# Mutating a minibinder against a bacterial AMP-binding enzyme C-terminal domain

The target is a bacterial AMP-binding enzyme C-terminal domain-containing protein.

Target sequence: MIISGGENIHPVEIEDVLARHAGVKDVAVIGEPDEKWGERVVAFVVPASALTADALDQHCRASGDLANFKRPRRFVFVAAIPKTASGKILRRLLRHGQYTEVRP

Starting binder, which is the first reference: SEAEIYRIFAEAFATLLVKDPENLLEKAKELVEEYEKYAPRDPGPSLEKLKEAIKNGDVKAIEDAADSFGDELDKLIKELNQ

Modelled complex:
Amino acid sequence: MIISGGENIHPVEIEDVLARHAGVKDVAVIGEPDEKWGERVVAFVVPASALTADALDQHCRASGDLANFKRPRRFVFVAAIPKTASGKILRRLLRHGQYTEVRP
Amino acid sequence: SEAEIYRIFAEAFATLLVKDPENLLEKAKELVEEYEKYAPRDPGPSLEKLKEAIKNGDVKAIEDAADSFGDELDKLIKELNQ
């Protein structure tokens, strides 16, 4: 759970919205420290095709399922989302910088 | 330092979960035994959950508890560093 500006944000809600975009192969959402808000939403995306942060932002805005404060403030395109053998997303590893960035 | 001990174990469990899943049960047991031997504190409830999961051979419970244990170690490190 991410807490931003005193509001509770569940990563899965945002992940579900982002996963609907055809250019998203895989996604994980975390909070990163923010001086003003405590945390801000960051999305880690494995691209399936050419993809921009602006396209994903427009997708989130158009969905109507996310309040403004839940929309990612930053998109990071990565080679893979760290997971266990059972498919559990290891968000802790993303918080520690354990990923390879890619150009989408 | 005390914090460095926790960082080493947090990294070891993370590596196990991602890079060596076929040895999860055996290696998790070894890491828990080493943790209890060298570490000065229990960081929270996840260590006991991890031990129970290992005893039961429950892979999903091992994964969940080991991941939560990493979070508890991060919190303890942060408290030590203020």

Every structure and binding effect described here is a computed prediction, not a measurement.

## L17→Y and D64→Q

Q: In the binder, L17 on helix 1 rests against target T84 and L90, while D64 on helix 4 forms a salt bridge with target K88. Do L17→Y and D64→Q improve recognition of the target?

A: No, predicted recognition worsens sharply, and the candidate has no reliable bound pose. Tyrosine may be too large for the leucine's place, and glutamine removes a charge pairing, but their effects cannot be separated.

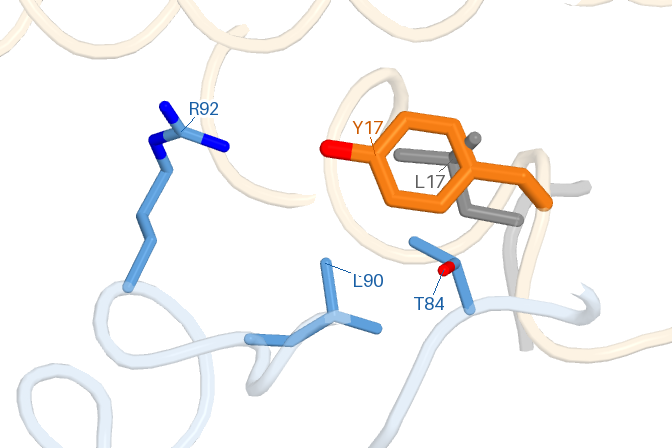
Binder L17→Y beside target T84, L90 and R92, with the old side chain gray, the new one orange and target residues blue. The close-ups each come from a single predicted structure, whose polar contacts are dashed; the text follows the consensus of the predictions, so the two can differ.

## D74→G

Q: Binder D74, on helix 4, makes a salt bridge with target R92 and a hydrogen bond to target H96. What does D74→G do to affinity?

A: It greatly lowers predicted affinity, leaving the binder's placement uncertain. Glycine has no side chain to reach either partner, and its flexibility may also loosen the helix.

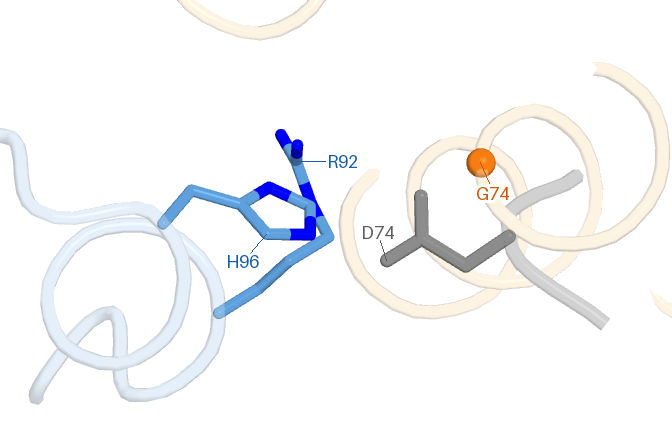
Binder D74→G with target R92 and H96.

## E63→F

Q: Binder E63, on helix 4, lies against target T84 and hydrogen-bonds to target T84 and S86, including the S86 backbone. Is E63→F expected to improve, impair or maintain binding?

A: It likely impairs binding severely, and no dependable complex emerges. Phenylalanine cannot replace the carboxylate's hydrogen bonds, which probably makes it a poor partner for this polar loop.

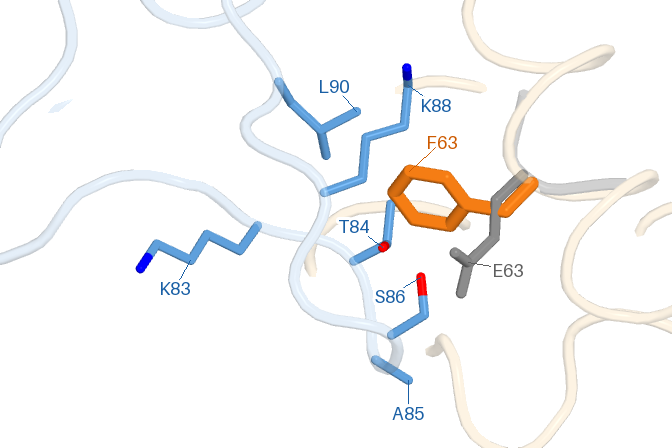
Binder E63→F, overlaid on the reference pose, with target K83, T84, A85, S86, K88 and L90.

## E63→A

Q: E63→A trims the same binder glutamate, the partner of target T84 and S86, to a methyl group. Is this a gain, a loss or neutral for binding?

A: A large predicted loss, again without a settled pose. Since a small side chain also fares badly, missing hydrogen bonds are a likelier explanation than crowding alone.

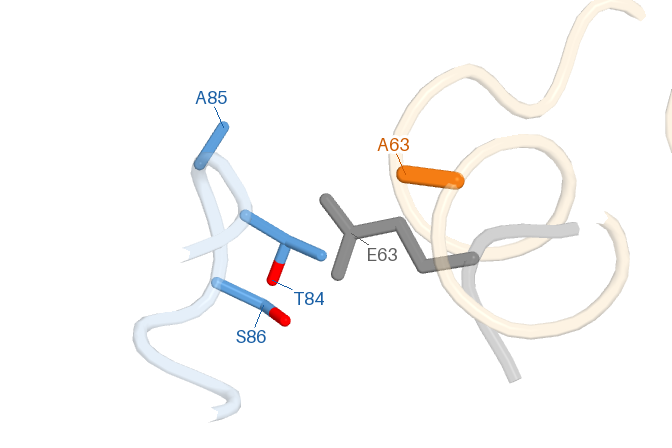
Binder E63→A with target T84, A85 and S86.

## A14→F and G70→V

Q: Binder A14, on helix 1, only grazes target R92 and L93. The backbone of binder G70, on helix 4, hydrogen-bonds to that arginine. True or false: the candidate with A14→F and G70→V binds less tightly than the reference.

A: True, it is predicted to bind far less tightly and cannot be placed reliably. Both mutations add bulk near target R92 and may crowd it, though neither is tested alone.

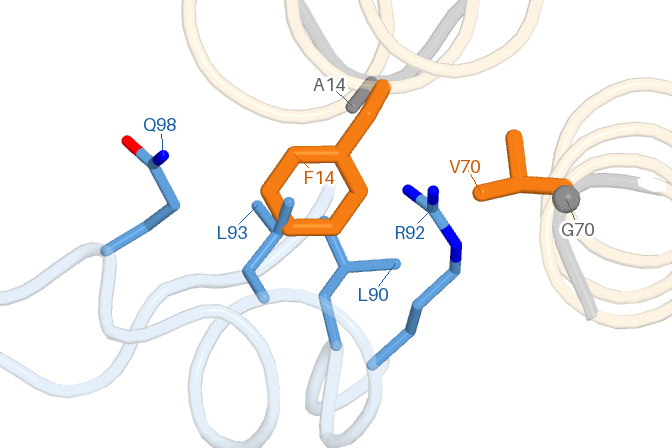
Binder A14→F and G70→V, overlaid on the reference pose, with target L90, R92, L93 and Q98.

## L17→A and D67→L

Q: Binder L17 contacts target T84 and L90. Binder D67, on helix 4, leans on target K88 and L90 and pairs with the lysine's charge. What happens to binding with L17→A and D67→L?

A: It likely drops steeply, and the modelled arrangement is too uncertain to read. Alanine gives up nonpolar surface and leucine gives up a salt bridge, so either could be responsible.

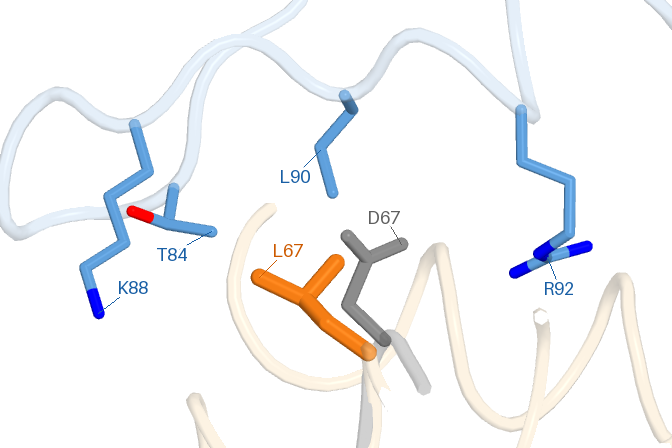
Binder D67→L with target T84, K88, L90 and R92.

## A10→R and L17→K

Q: On binder helix 1, A10 just reaches target R92, and L17 sits against target T84 and L90. Do A10→R and L17→K confer better recognition?

A: No, computed recognition is much worse, with no trustworthy pose. Both mutations bring positive charge toward a surface that already carries target K88, R92 and R95, making repulsion a plausible cause.

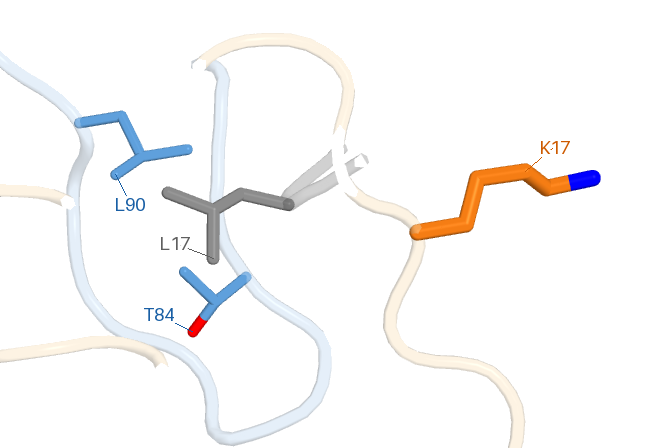
Binder L17→K, overlaid on the reference pose, with target T84 and L90.

## G70→E

Q: Binder G70 meets target R92 through a backbone hydrogen bond. What does G70→E do to affinity?

A: Predicted affinity falls sharply, and no clear binding mode remains. An acid beside an arginine looks attractive, but in this reference the added side chain may disturb the close approach of target R92.

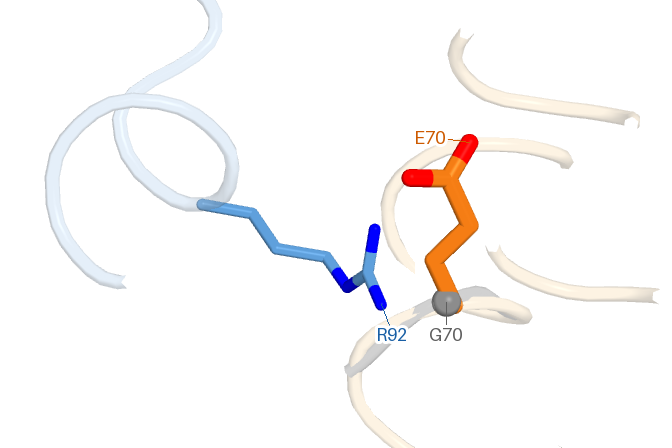
Binder G70→E, overlaid on the reference pose, with target R92.

## A10→T and G70→Y

Q: Binder A10 brushes target R92, which also bonds to the backbone of binder G70. Are A10→T and G70→Y expected to improve, impair or maintain binding?

A: They likely impair it greatly, and the candidate's contacts cannot be assigned. Tyrosine may take up space the arginine needs, although a cost from threonine cannot be excluded.

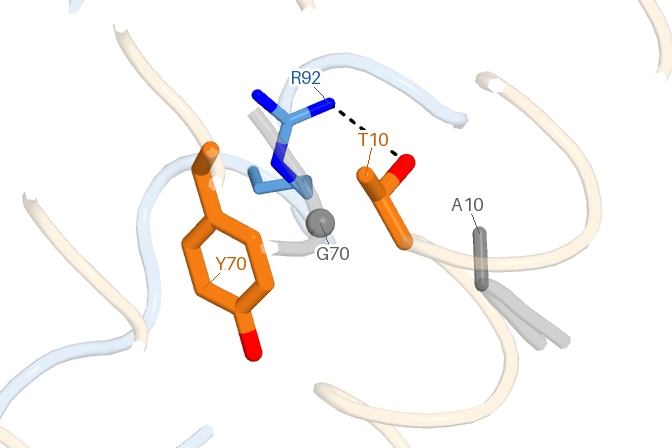
Binder G70→Y and A10→T with target R92.

## A10→W and A14→S

Q: Binder A10 and A14 make only glancing contact with target R92, and A14 also skims target L93. Is the combination of A10→W and A14→S a gain, a loss or neutral for binding?

A: A predicted gain, and this candidate becomes the reference, carrying both mutations forward. Binder W10 lies against target R92, L93, H96 and Q98, while binder S14 hydrogen-bonds to target R92. The broad ring probably fills unused space as the small hydroxyl helps position the arginine, but the credit belongs to the pair.

Nearby contacts shift too. Target R92 gains a salt bridge and a backbone hydrogen bond with binder D67, losing its hydrogen bond to binder G70 and its salt bridge to binder D74. Binder E11 gains a hydrogen bond to target Q98.

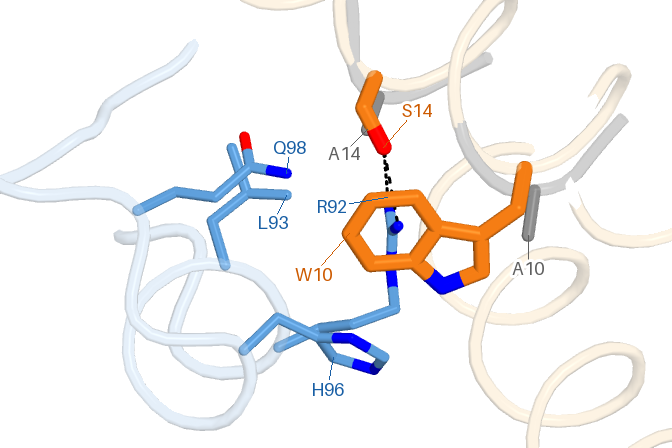
Binder A10→W and A14→S with target R92, L93, H96 and Q98.

## E11→M and E63→M

Q: Binder E11, on helix 1, now hydrogen-bonds to target Q98, and binder E63 still engages target T84 and S86. True or false: with E11→M and E63→M, the candidate binds less tightly than the reference.

A: True, modelled binding is far weaker, with no convincing pose. Methionine has roughly glutamate's reach but lacks its carboxylate. The earlier single mutations at binder position 63 suggest that this change could be enough to explain the loss.

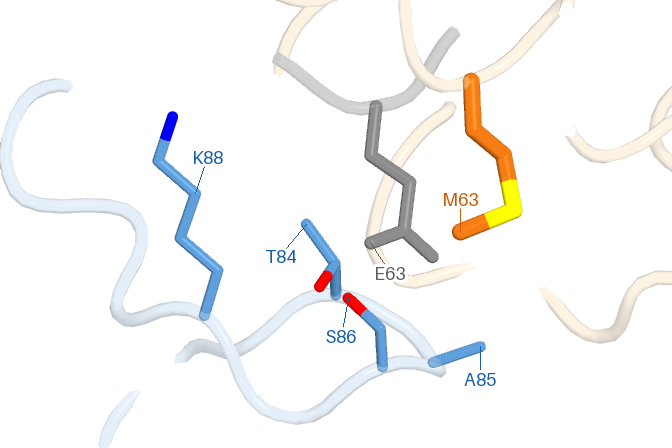
Binder E63→M with target T84, A85, S86 and K88.

## S14→Y and D74→L

Q: Binder S14 hydrogen-bonds to target R92, while binder D74 touches and hydrogen-bonds to target H96. What happens to binding with S14→Y and D74→L?

A: It likely goes down a long way, and the binder's position is unresolved. Tyrosine may not fit where serine does, and leucine's side chain cannot hydrogen-bond to the histidine. Either or both may matter.

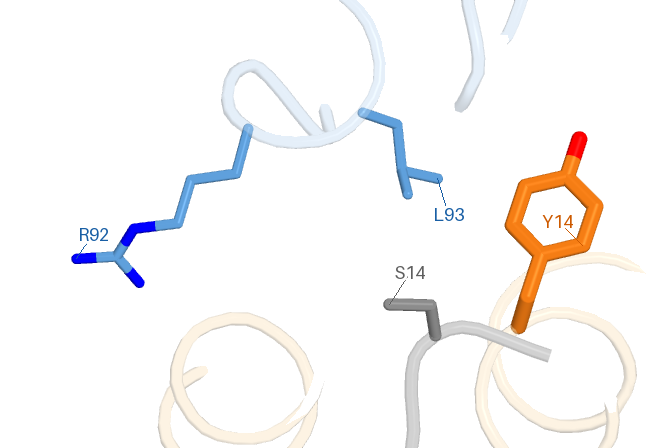
Binder S14→Y with target R92 and L93.

## V18→W

Q: Binder V18, on helix 1, scarcely reaches target K83, L90 and L93. Does V18→W improve recognition of the target?

A: Yes, predicted recognition improves, and the mutation is kept in the new reference. Binder W18 settles against target P82, L93 and Q98. Its large ring probably spans a gap that valine leaves open, with proline and leucine offering suitable nonpolar surfaces.

Binder S14 also gains contact with target L93. Binder W10 and E11 both lose their contacts with target Q98, so a design can improve while giving up a hydrogen bond.

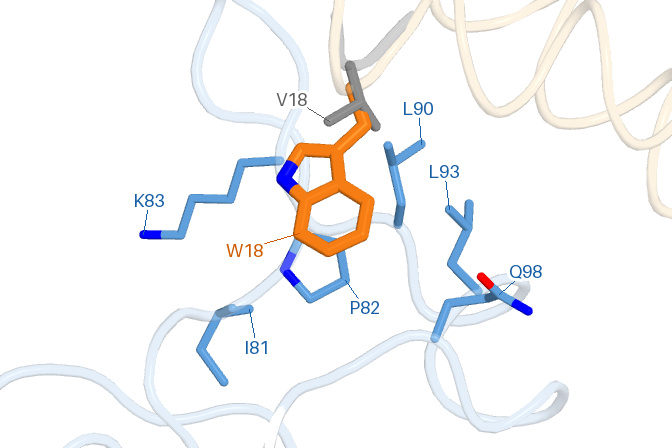
Binder V18→W with target I81, P82, K83, L90, L93 and Q98.

## D67→A and D71→E

Q: Binder D67 rests on target K88 and L90, forms salt bridges with target K88 and R92, and bonds to that arginine through its backbone. Binder D71, also on helix 4, pairs with target R95. What do D67→A and D71→E do to affinity?

A: They greatly lower predicted affinity. Binder A67 makes only faint contact with target K88, L90 and R92, whereas binder E71 keeps the salt bridge to target R95 and touches target R92. Losing D67 therefore looks like the main cost, though this is not isolated.

Elsewhere, binder D64 loses its salt bridge to target K88, and binder W18 and K60 part from target Q98 and S86, respectively. Binder K78 also comes close to the like charge of target R95.

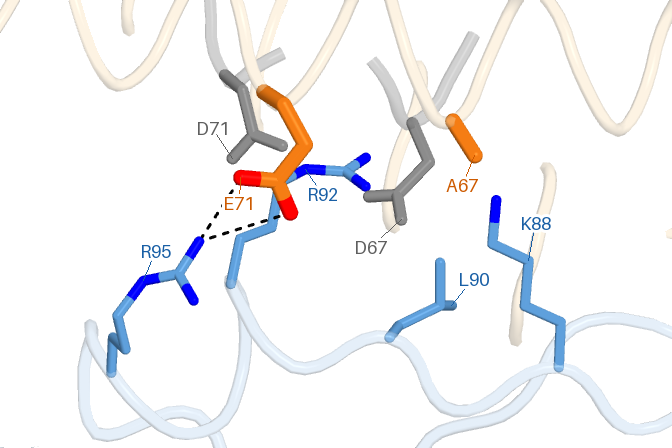
Binder D67→A and D71→E with target K88, L90, R92 and R95.

## E63→K

Q: Binder E63 hydrogen-bonds to target T84 and S86. Is the charge reversal E63→K expected to improve, impair or maintain binding?

A: It likely impairs binding heavily, yielding no credible complex. Lysine donates hydrogen bonds where glutamate accepts them, so it probably cannot satisfy this loop. Nearby target K88 may also repel it.

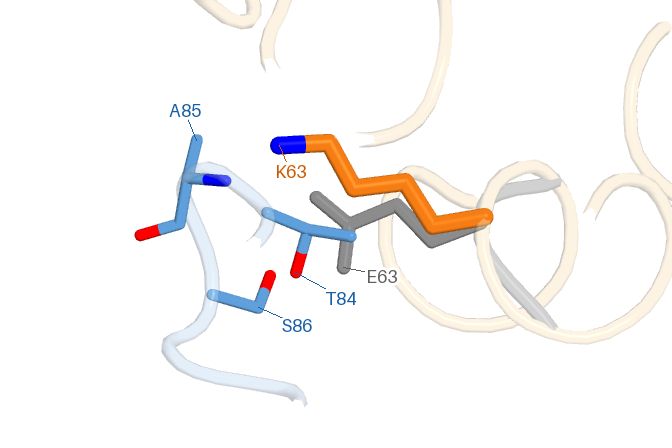
Binder E63→K, overlaid on the reference pose, with target T84, A85 and S86.

## G70→Y

Q: In the current reference, binder G70 only brushes target R92. Is G70→Y a gain, a loss or neutral for binding?

A: A large predicted loss, with no well-defined pose. Here tyrosine is the only change, and it may obstruct the packing around target R92. A residue that makes little contact can still matter by leaving room.

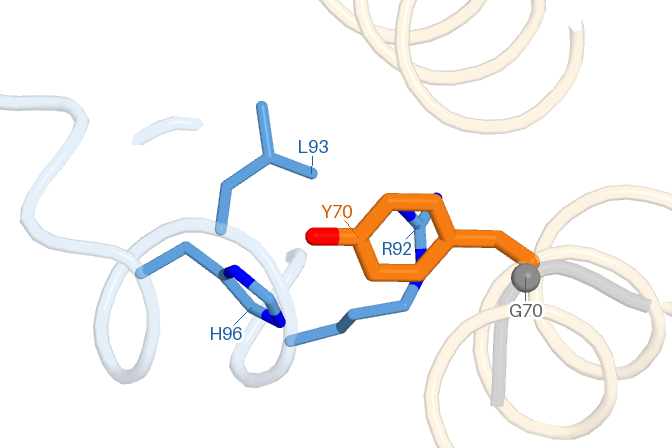
Binder G70→Y, overlaid on the reference pose, with target R92, L93 and H96.

## E63→K and D71→V

Q: Binder E63 engages target T84 and S86, and binder D71 forms a salt bridge with target R95. True or false: the candidate with E63→K and D71→V binds less tightly than the reference.

A: True, computed binding is much weaker and the docking is uncertain. E63→K already causes a large loss alone, so this candidate says little about valine at binder position 71.

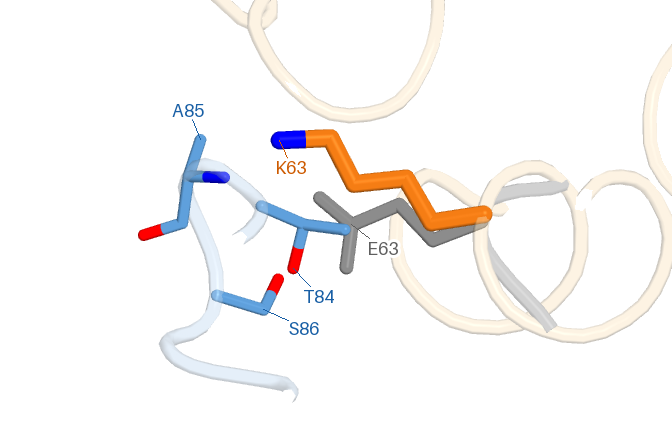
Binder E63→K, overlaid on the reference pose, beside target T84, A85 and S86.

## W10→Y and E63→N

Q: Binder W10 lies against target R92 and H96, while binder E63 bonds to target T84 and S86. What happens to binding with W10→Y and E63→N?

A: It likely falls sharply, and no reliable interface can be described. Asparagine is polar but shorter than glutamate and uncharged, so it may fail to hold the loop. The smaller ring at binder position 10 could contribute as well.

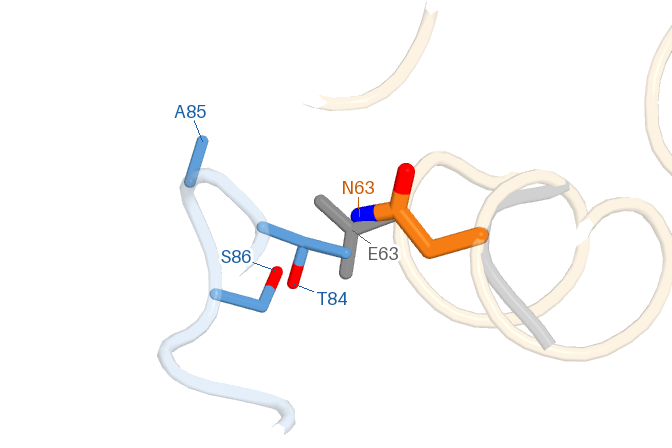
Binder E63→N with target T84, A85 and S86.

## W10→T and G70→E

Q: Binder W10 contacts target R92 and H96, and binder G70 sits at the edge of that arginine. Do W10→T and G70→E improve recognition?

A: No, predicted recognition worsens, and the reference stands. Binder T10 still touches target R92 but no longer reaches target H96. Binder E70 rests against target R92 and forms a salt bridge with it, so glutamate can be accommodated in this setting.

Binder D74 regains its salt bridge to target R92, and binder W18 reaches target L90. However, binder S14 loses contact with target L93, and binder D67 loses both its contact with target L90 and its backbone bond to target R92. The added charge pairs apparently do not repay the lost ring and the rearrangement.

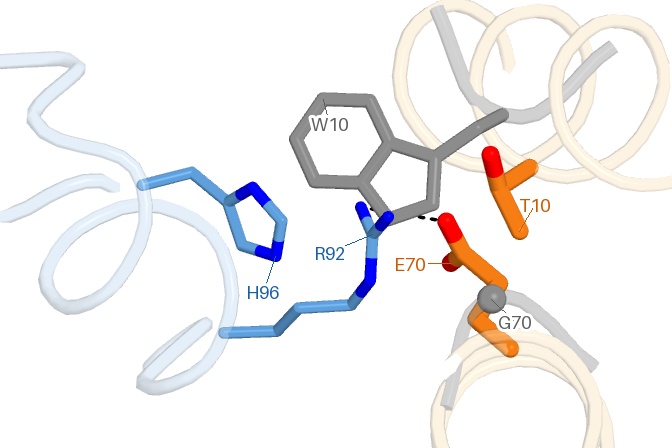
Binder W10→T and G70→E with target R92 and H96.

## The final design and what the target wants

The design with the best predicted binding carries A10→W, A14→S and V18→W.

Final sequence: SEAEIYRIFWEAFSTLLWKDPENLLEKAKELVEEYEKYAPRDPGPSLEKLKEAIKNGDVKAIEDAADSFGDELDKLIKELNQ

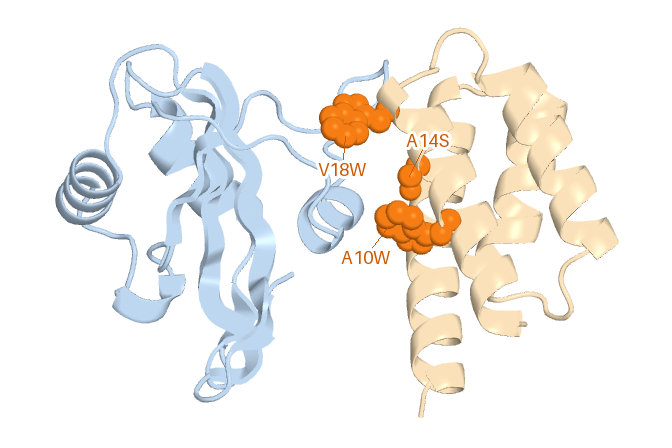
The whole final complex, with the target pale blue, the binder pale orange and the side chains that differ from the start as orange spheres.

The predictions favor an acidic face on binder helix 4. Glutamate at position 63, hydrogen-bonded to target T84 and S86, has the clearest support, since alanine, phenylalanine and lysine each do badly alone. Binder aspartates complete the face: D64 pairs with target K88, D67 with target K88 and R92, D71 with target R95, and D74 with target H96. Of these, only D74 is tested singly.

On binder helix 1, the predictions favor tryptophan at position 18, against target P82, L93 and Q98. They also favor tryptophan at 10 together with a small, polar serine at 14, around target R92. Binder L17 is best left against target T84 and L90, although its replacements all come with other mutations.

The predictions argue against stripping acids from helix 4, adding positive charge opposite this basic surface, or placing bulky rings at binder positions 14 and 70, with glycine still preferred at 70. They favor keeping the acidic face and adding aromatic surface where helix 1 has room for it.